The surface covered by the binder belongs to an ArsR/SmtB family transcription factor from Mesorhizobium, a family of winged-helix proteins known for switching genes in response to signals such as metal ions. The binder is a minibinder of 85 residues, and both sequences are numbered along the chains shown here.

Target sequence: MVSTNLLIRADEAADFLTVVGSPHRLLILLQLRTGAEVSVNALAEHLQIPQPLLSMHLRTLRRLRLVQTRRDSQRVYYSCNSSRVWALFSFLEEFYGEGDSEAEMRSAPAAAS

Starting binder sequence: SEAMINAIAEEILVEARAFQAKKRAERAAAGEEEEGEDSEDGISDDVKDYVEEKIELYRNGGYNISEREFDTIASYVLNTLAEEQ

Backbone model:
Amino acid sequence: MVSTNLLIRADEAADFLTVVGSPHRLLILLQLRTGAEVSVNALAEHLQIPQPLLSMHLRTLRRLRLVQTRRDSQRVYYSCNSSRVWALFSFLEEFYGEGDSEAEMRSAPAAAS
Amino acid sequence: SEAMINAIAEEILVEARAFQAKKRAERAAAGEEEEGEDSEDGISDDVKDYVEEKIELYRNGGYNISEREFDTIASYVLNTLAEEQ
């Protein structure tokens, strides 16, 4: 039952993993996962990505319903309230969130003034 | 290679211009506004999907296109279309 269901839905799971397998799309989702509404301009500034490229990535995320839009006259704001995205970051936090010894070895700050 | 990436970008730009023009004509004939447009760049969602899909078609056809090169092609095409608005 459990193994069979995942096998049947492998294409669906692969589509999700493909979409989130972009560093830019992961960073977008991270900016949005608090539920805050953010404009395309603000996202572009925060992530240092050209706005047309960012808009393409946002379109890709919309297709899988990983982000939502709200229209306010001529402006569109993005937010994320996807349980799959929250589960994804919970998983990634277990692998990458501890900030292992490699990050610690990069530099040890001296006593700051 | 840079020459390969530039050639792909130019080819997709030509195709994207034609696709955009076709979609605008179809909407005008139907009396519709551009559907799903949610960006200030004046480029509709279907054109963004088209550009992404065309780059993926090259990648699936065996061209070795990195994520950085993907973004370079996409930025070139989309920025050029945005300037033409």

Most of the covered surface came from one stretch of target helix, running from Gln51 to Arg63. It joined two kinds of chemistry. Around Pro50, Pro52, Leu53 and Met56 the target was largely apolar, while Arg59, Arg62 and Arg63 made the far end strongly positive. His24 and Arg25 bordered this stretch on one side, and the strand residues Thr69, Arg71, Val76 and Tyr78 on the other. The binder met this surface with a loop (around residues 37 to 41) and two helices. In its second helix, Asp45, Lys48, Asp49 and Glu52 faced Ser55, Met56 and the arginines; in its third, Asp71, Ala74 and Leu78 faced His24, Leu53, Met56 and Pro52.

Everything below is computation: the complexes were modelled, and the effects on binding were predicted from those models, not measured. Each design was compared with the baseline, meaning the best design up to that point.

The first design carried the mutations E40Q/N79E, one in the binder's loop and one near the end of its third helix. The pair was predicted to improve binding, and both mutations entered the baseline. Glu40 had only grazed the target's Gln51, and Gln40 made no lasting contact. Asn79 had brushed Pro52, whereas Glu79 rested against Pro50. The firmer contact at position 79 may have helped, but the two changes were not separated, so neither can be credited alone.

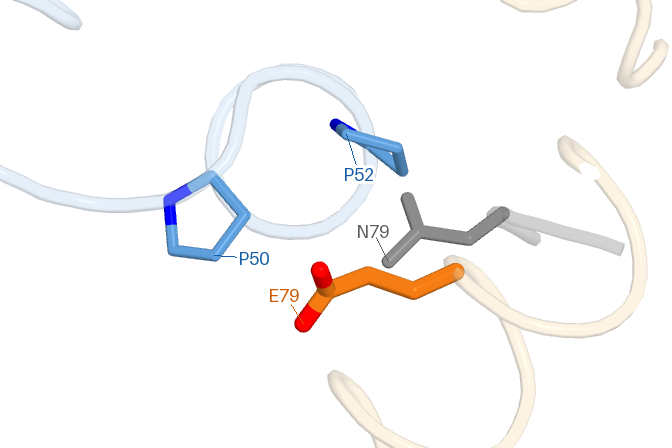
Close-up of N79E, with the old side chain in gray, the new one in orange and the target's Pro50 and Pro52 in blue. Each close-up shows one of several predicted models, with close polar atoms joined by dashes; a bond that most other predictions lack is treated as absent in the text.

Next came A74G, in the middle of the binder's third helix. It was predicted to be neutral, and the baseline kept Ala74. The alanine's methyl group had sat against the target's Met56; glycine, with no side chain, just touched Leu53. The hydrogen bond from the binder's Lys48 to Ser55 also disappeared. Because alanine is so small, there was probably little apolar contact to lose.

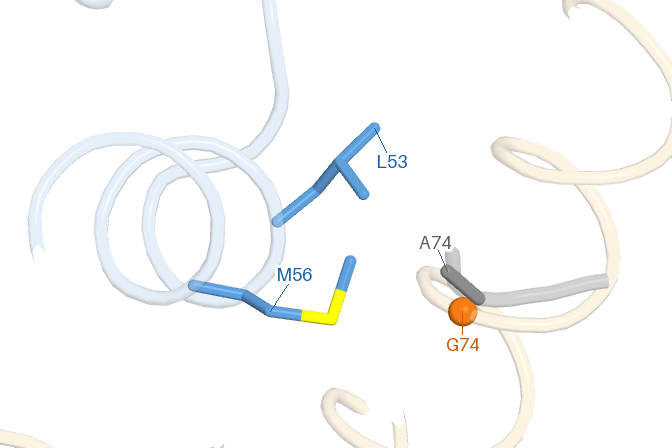
Close-up of A74G with the target's Leu53 and Met56.

The mutation E79R then reversed the charge at a position changed earlier. This design underperformed the baseline in silico, so Glu79 stayed. Glu79 had lain against the target's Pro50, and Arg79 scarcely reached it. Arginine also added positive charge to a binder facing an arginine-rich target, which may have counted against it, although no direct clash of charges appeared at this position.

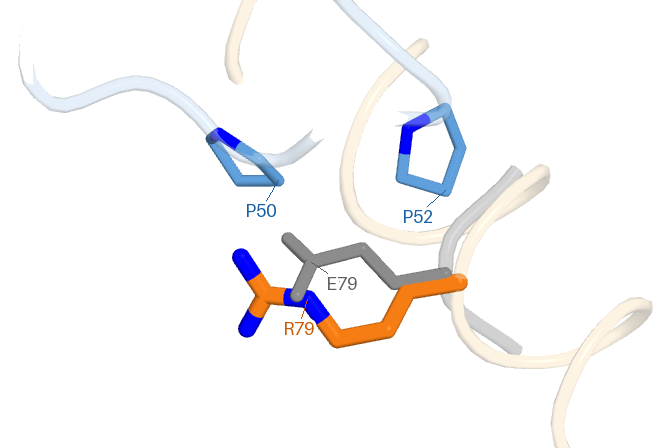
Close-up of E79R with the target's Pro50 and Pro52.

E35A removed a negative charge from the loop, just before the stretch that touched the target. The modelled binding was essentially unchanged, and the baseline was left as it was. Neither Glu35 nor Ala35 held any lasting contact with the target. A side chain that does not take part in the interface can often be changed at little cost, and that is the simplest reading here.

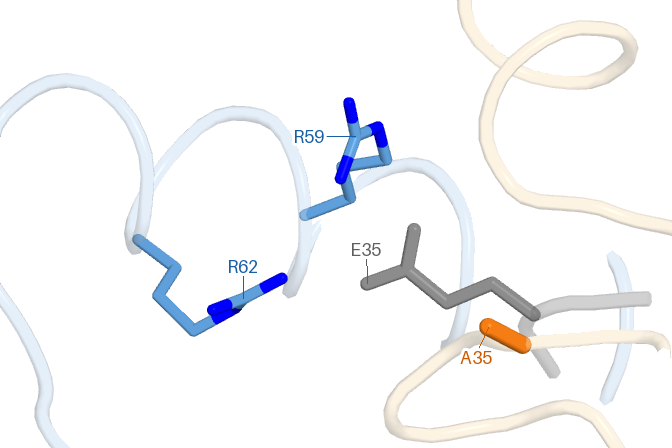
Close-up of E35A with the target's Arg59 and Arg62.

D71K/A74D changed two neighboring positions on the inner face of the third helix, making one positive and the other negative. The design was predicted to be strongly deleterious and was dropped. In the baseline, Asp71 had hydrogen-bonded to the target's His24 and His57 and rested on His24 and Leu53, while Ala74 had covered Met56. The model could not place the altered binder reliably, so there were no new contacts to compare. A plausible reason is that Lys71 could not replace the aspartate's role beside the histidines, while Asp74 put a charge against apolar Met56; the share of each remained unknown.

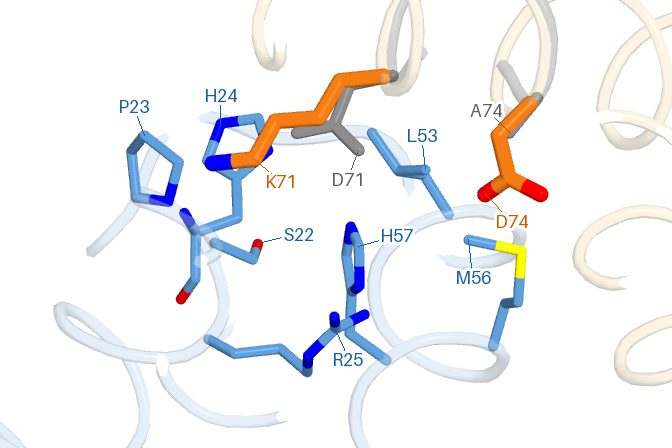
Close-up of D71K/A74D, the variant laid onto the earlier design's pose, with the target's Ser22, Pro23, His24, Arg25, Leu53, Met56 and His57.

S75F exchanged a small polar residue on the third helix for a large aromatic one. The modelled interface deteriorated, and Ser75 was retained. Ser75 had sat against the target's Leu53. Phe75 lay against Pro50 instead, and Glu79 lost its own contact with that proline. The bulky ring seems to have taken over a spot that was already in use, rather than adding new contact.

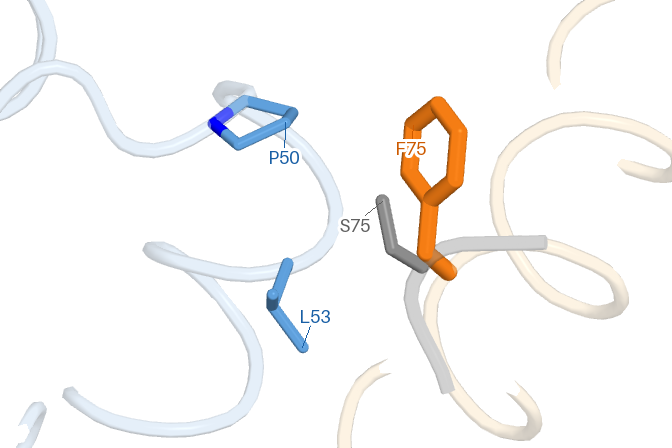
Close-up of S75F with the target's Pro50 and Leu53.

D45S/D71A removed one negative charge from each of the two interface helices. Binding was expected to be hurt badly, and neither mutation was kept. Asp45 had formed a salt bridge with the target's Arg59 and lain along it; Asp71 had hydrogen-bonded to His24 and His57. Once again the model gave no dependable placement for the changed binder. Serine cannot form a salt bridge and alanine cannot hydrogen-bond through its side chain, so both changes may have contributed, but the pair does not show which mattered more.

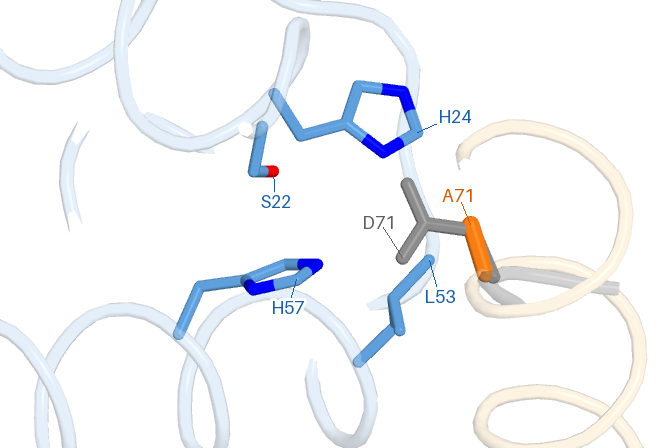
Close-up of D71A, the variant laid onto the earlier design's pose, with the target's Ser22, His24, Leu53 and His57.

E52W, on the second helix, swapped a charged side chain for a broad aromatic one. The design was predicted to perform about as well as the baseline, which therefore did not change. Glu52 had hydrogen-bonded to the target's Thr60 and touched both Thr60 and Met56. Trp52 gave up Thr60 but still covered Met56. Its large apolar surface over the methionine may have made up for the lost polar contact.

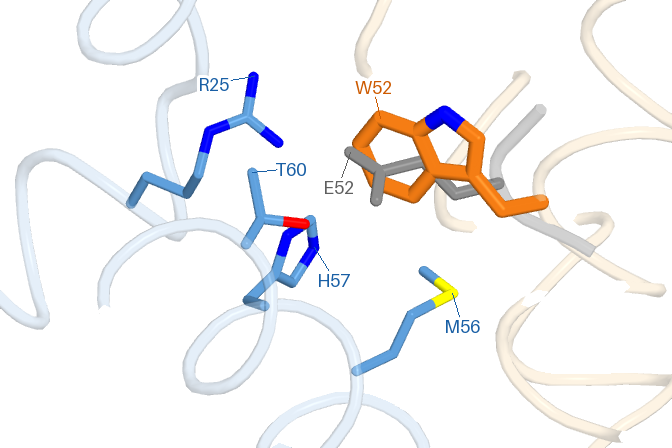
Close-up of E52W with the target's Arg25, Met56, His57 and Thr60.

S39T added a single methyl group in the binder's loop. It outperformed the baseline in silico, and Thr39 was carried forward. The contacts did not make the reason obvious. Ser39 had hydrogen-bonded to the target's Ser55, while Thr39 kept no lasting contact, and Lys48 lost its hydrogen bond to Ser55 as well. The one gain was a hydrogen bond from the neighboring Glu37 to Thr69, which hardly seems enough to settle the matter.

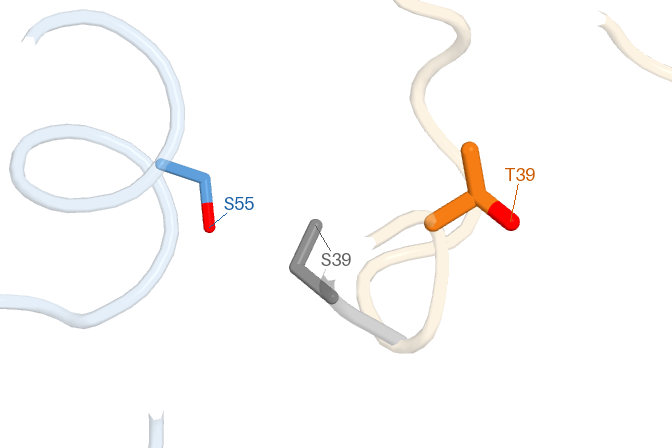
Close-up of S39T with the target's Ser55.

K48M/E79W replaced two charged residues, one on each interface helix, with larger or more apolar ones. The combination was predicted to impair binding severely, and the baseline kept Lys48 and Glu79. Met48 still lay against the target's Ser55 and gained Arg59 but lost Met56, while Trp79 kept Pro52 and lost Pro50. The loop suffered too: Glu37 lost its hydrogen bond to Thr69 and its backbone's hydrogen bond to Arg71, and Asp38 lost its hydrogen bond to Tyr78. The loss of these polar contacts may account for much of the drop, but the mutations were not tested apart.

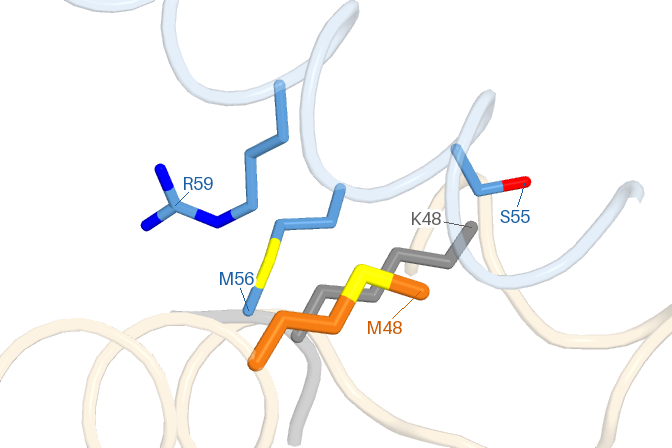
Close-up of K48M with the target's Ser55, Met56 and Arg59.

Q40L/A74M put larger apolar side chains into the loop and the third helix. This design fell far behind the baseline in the predictions and was set aside. The side chain of Gln40 had hydrogen-bonded to the backbone of the target's Gln74, which Leu40 could only graze. Met74 covered both Leu53 and Met56, more than Ala74 had. Elsewhere, Asp45 lost its salt bridge with Arg62, and Lys48 gained a hydrogen bond to Ser55 but no longer rested on Ser55 or Met56. Extra bulk at position 74 may have disturbed the close fit of the helices, though Q40L could equally have contributed.

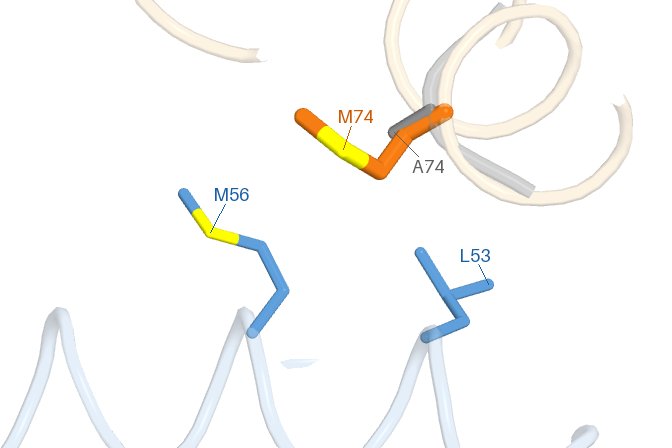
Close-up of A74M with the target's Leu53 and Met56.

D45E lengthened an acidic side chain on the second helix without changing its charge. It was predicted to be deleterious, and Asp45 remained. Glu45 still lay along the target's Arg59 and still formed salt bridges with Arg59 and Arg62. Asp38, through its backbone, and Lys48 each gained a hydrogen bond to Ser55, while Glu37 lost its hydrogen bond to Thr69. These contacts leave the decline largely unexplained; they show only that keeping the charge was not enough.

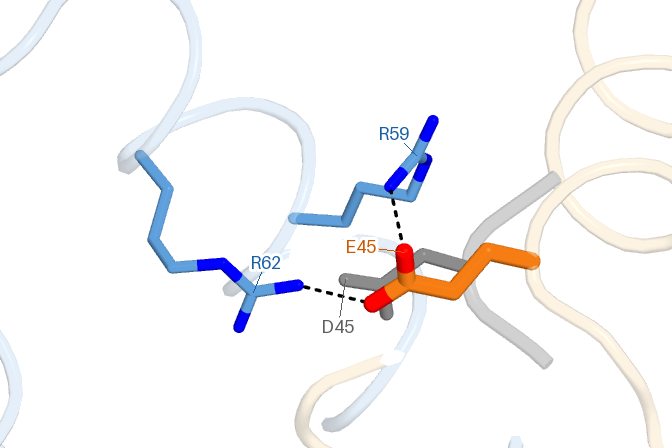
Close-up of D45E with the target's Arg59 and Arg62.

D38G/E67V removed one acidic side chain from the loop and another from the third helix. Binding was predicted to weaken, and neither mutation was adopted. Asp38 had formed a salt bridge with the target's Arg62 and had both hydrogen-bonded to Tyr78 and rested on it; Gly38 only skimmed Val76. Val67 stayed against Pro23, just as Glu67 had. Asp45 also lost its salt bridge with Arg62, and Glu37 its hydrogen bonds to Thr69 and, from its backbone, to Arg71, against small gains by Lys48 at Ser55 and Glu52 at Met56. The lost partners for a positive arginine offer a likely reason, but the paired change leaves some doubt.

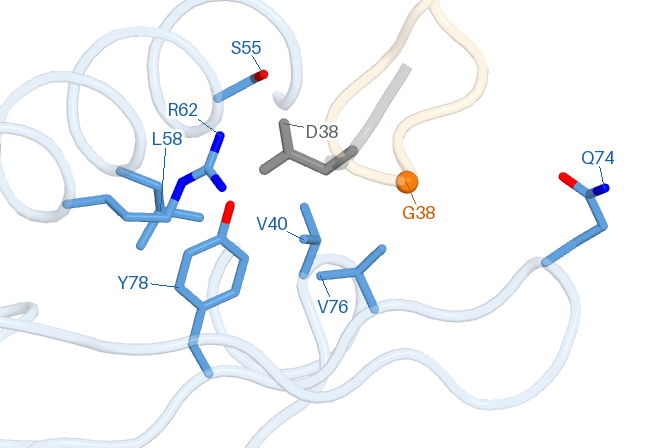
Close-up of D38G with the target's Val40, Ser55, Leu58, Arg62, Gln74, Val76 and Tyr78.

D38F/E52Y exchanged two acidic residues for aromatic ones, in the loop and on the second helix. The design was expected to bind much more poorly, so both acids stayed in the baseline. Asp38 had engaged Arg62 and Tyr78 of the target, while Glu52 had formed salt bridges with Arg25 and Arg63 and a hydrogen bond to Thr60. No trustworthy arrangement emerged for the new version. Losing two negative charges opposite so many arginines is a reasonable explanation, though it cannot be divided between the two positions.

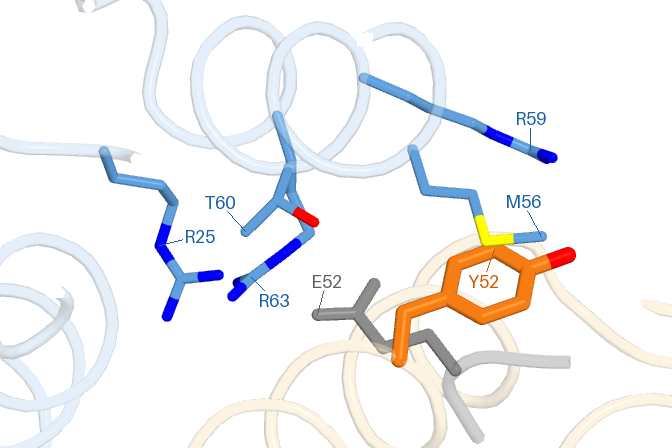
Close-up of E52Y with the target's Arg25, Met56, Arg59, Thr60 and Arg63.

E37N replaced a loop glutamate with a shorter, uncharged residue. The modelled interface deteriorated, and Glu37 was kept. Glu37 had rested on the target's Arg62 and Thr69, hydrogen-bonded to Thr69, and hydrogen-bonded to Arg71 through its backbone. Asn37 had no lasting contact at all. Glu52 lost its salt bridge with Arg25 and Ser75 its contact with Leu53, while Lys48 gained a hydrogen bond to Ser55 and Glu52 a contact with Met56. The shorter asparagine, lacking a charge, was probably a poorer partner for this positive edge.

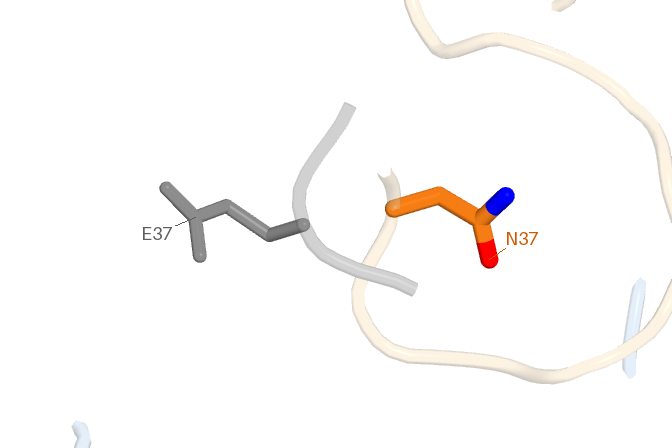
Close-up of E37N, with the old binder laid onto the new pose and no target residue close enough to be drawn.

D41L turned an acidic loop residue into an apolar one. It was predicted to be beneficial, and Leu41 joined the baseline. Asp41 had only skimmed the target's Pro52 and Ser55, whereas Leu41 settled against Gln51 and Pro52. Lys48 regained a hydrogen bond to Ser55 but came close to Arg62, which carries the same charge. Glu37 lost its backbone hydrogen bond to Arg71, and Glu52 its salt bridge with Arg25. An apolar side chain suits a proline better than a charged one does, and that gain may have outweighed the losses.

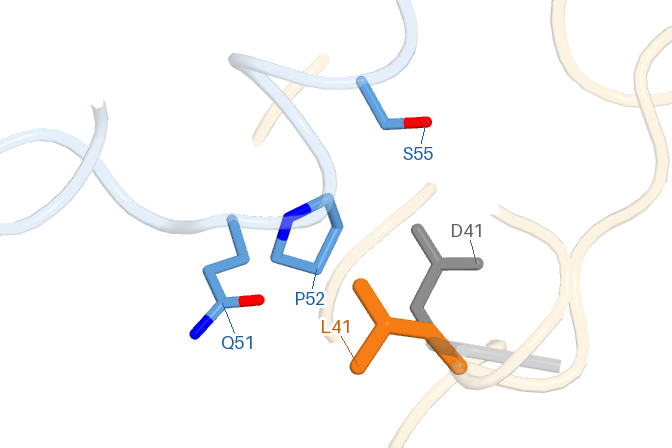
Close-up of D41L with the target's Gln51, Pro52 and Ser55.

D38G/K48M removed a negative charge from the loop and a positive one from the second helix. The design underperformed in silico and was not carried forward. Gly38 lost the salt bridge with the target's Arg62 and the contacts with Tyr78, just touching Ser55 instead. Met48 still covered Ser55, Met56 and Arg59, gave up the hydrogen bond to Ser55, and removed the like charge near Arg62. Glu37 moved its salt bridge from Arg71 to Arg62, but Asp45 lost its own with Arg62. The missing acid at position 38 may have cost more than Glu37 could recover, although K48M was changed at the same time.

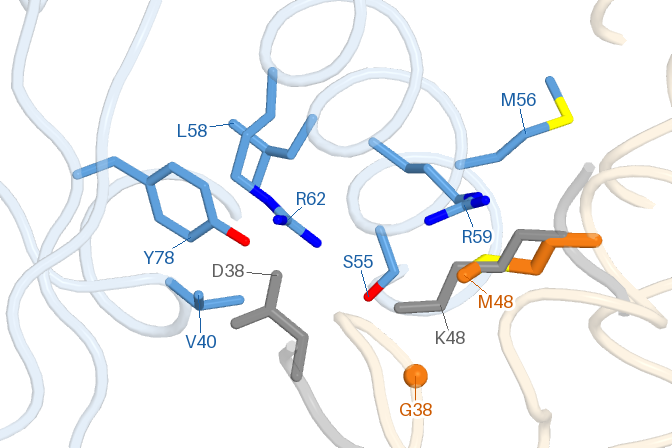
Close-up of D38G/K48M with the target's Val40, Ser55, Met56, Leu58, Arg59, Arg62 and Tyr78.

The best design overall was therefore the one that combined E40Q, N79E, S39T and D41L. It was predicted to bind far better than the starting design, with a confidently modelled interface.

Best binder sequence: SEAMINAIAEEILVEARAFQAKKRAERAAAGEEEEGEDTQLGISDDVKDYVEEKIELYRNGGYNISEREFDTIASYVLETLAEEQ

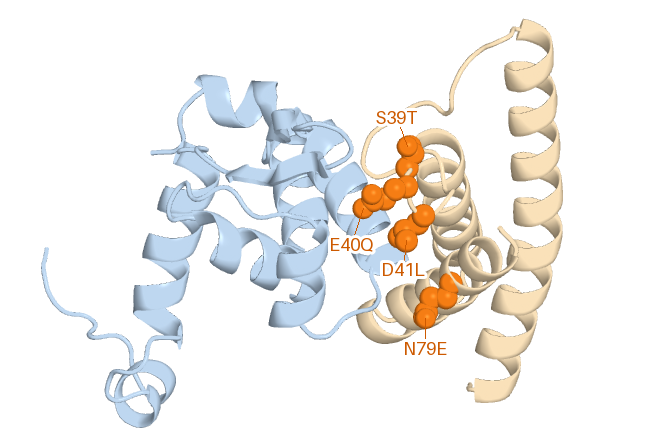
The whole final complex, with the target in pale blue, the binder in pale orange and the side chains that differ from the start as orange spheres.

Taken together, the predictions favored a binder that matched the target's two kinds of surface. Against Arg59, Arg62, Arg63 and Arg71 they favored acidic side chains. The clearest evidence came from Glu37 and Asp45, where single mutations hurt, and at position 45 even the longer glutamate fell short. Asp38 probably belonged with them, since every design without it did worse, but it was never changed alone. Asp49 also bridged Arg59 and Arg63, though it was never tested. Glu52 was more tolerant, as tryptophan served about equally well there.

Beside His24 and His57, Asp71 appeared valuable, but it too was only changed alongside other residues. Over Pro52, an apolar side chain at position 41 was favored, and Leu78 lay against Pro52 and Met56 without being tested. Near Pro50, glutamate at position 79 was favored over arginine. The helix face over Leu53 and Met56 seemed to want small residues: Ser75 was better than phenylalanine, and Ala74 could shrink to glycine at no predicted cost, while the larger or charged replacements at 74 appeared only in pairs that failed badly. Lys48 was best left in place for now, because methionine there was tried only in losing pairs. The benefit of Thr39 was predicted but not explained. Above all, the predictions advised against removing acids that face the arginines, adding positive charge near Pro50, or forcing bulk into the closely fitted third helix.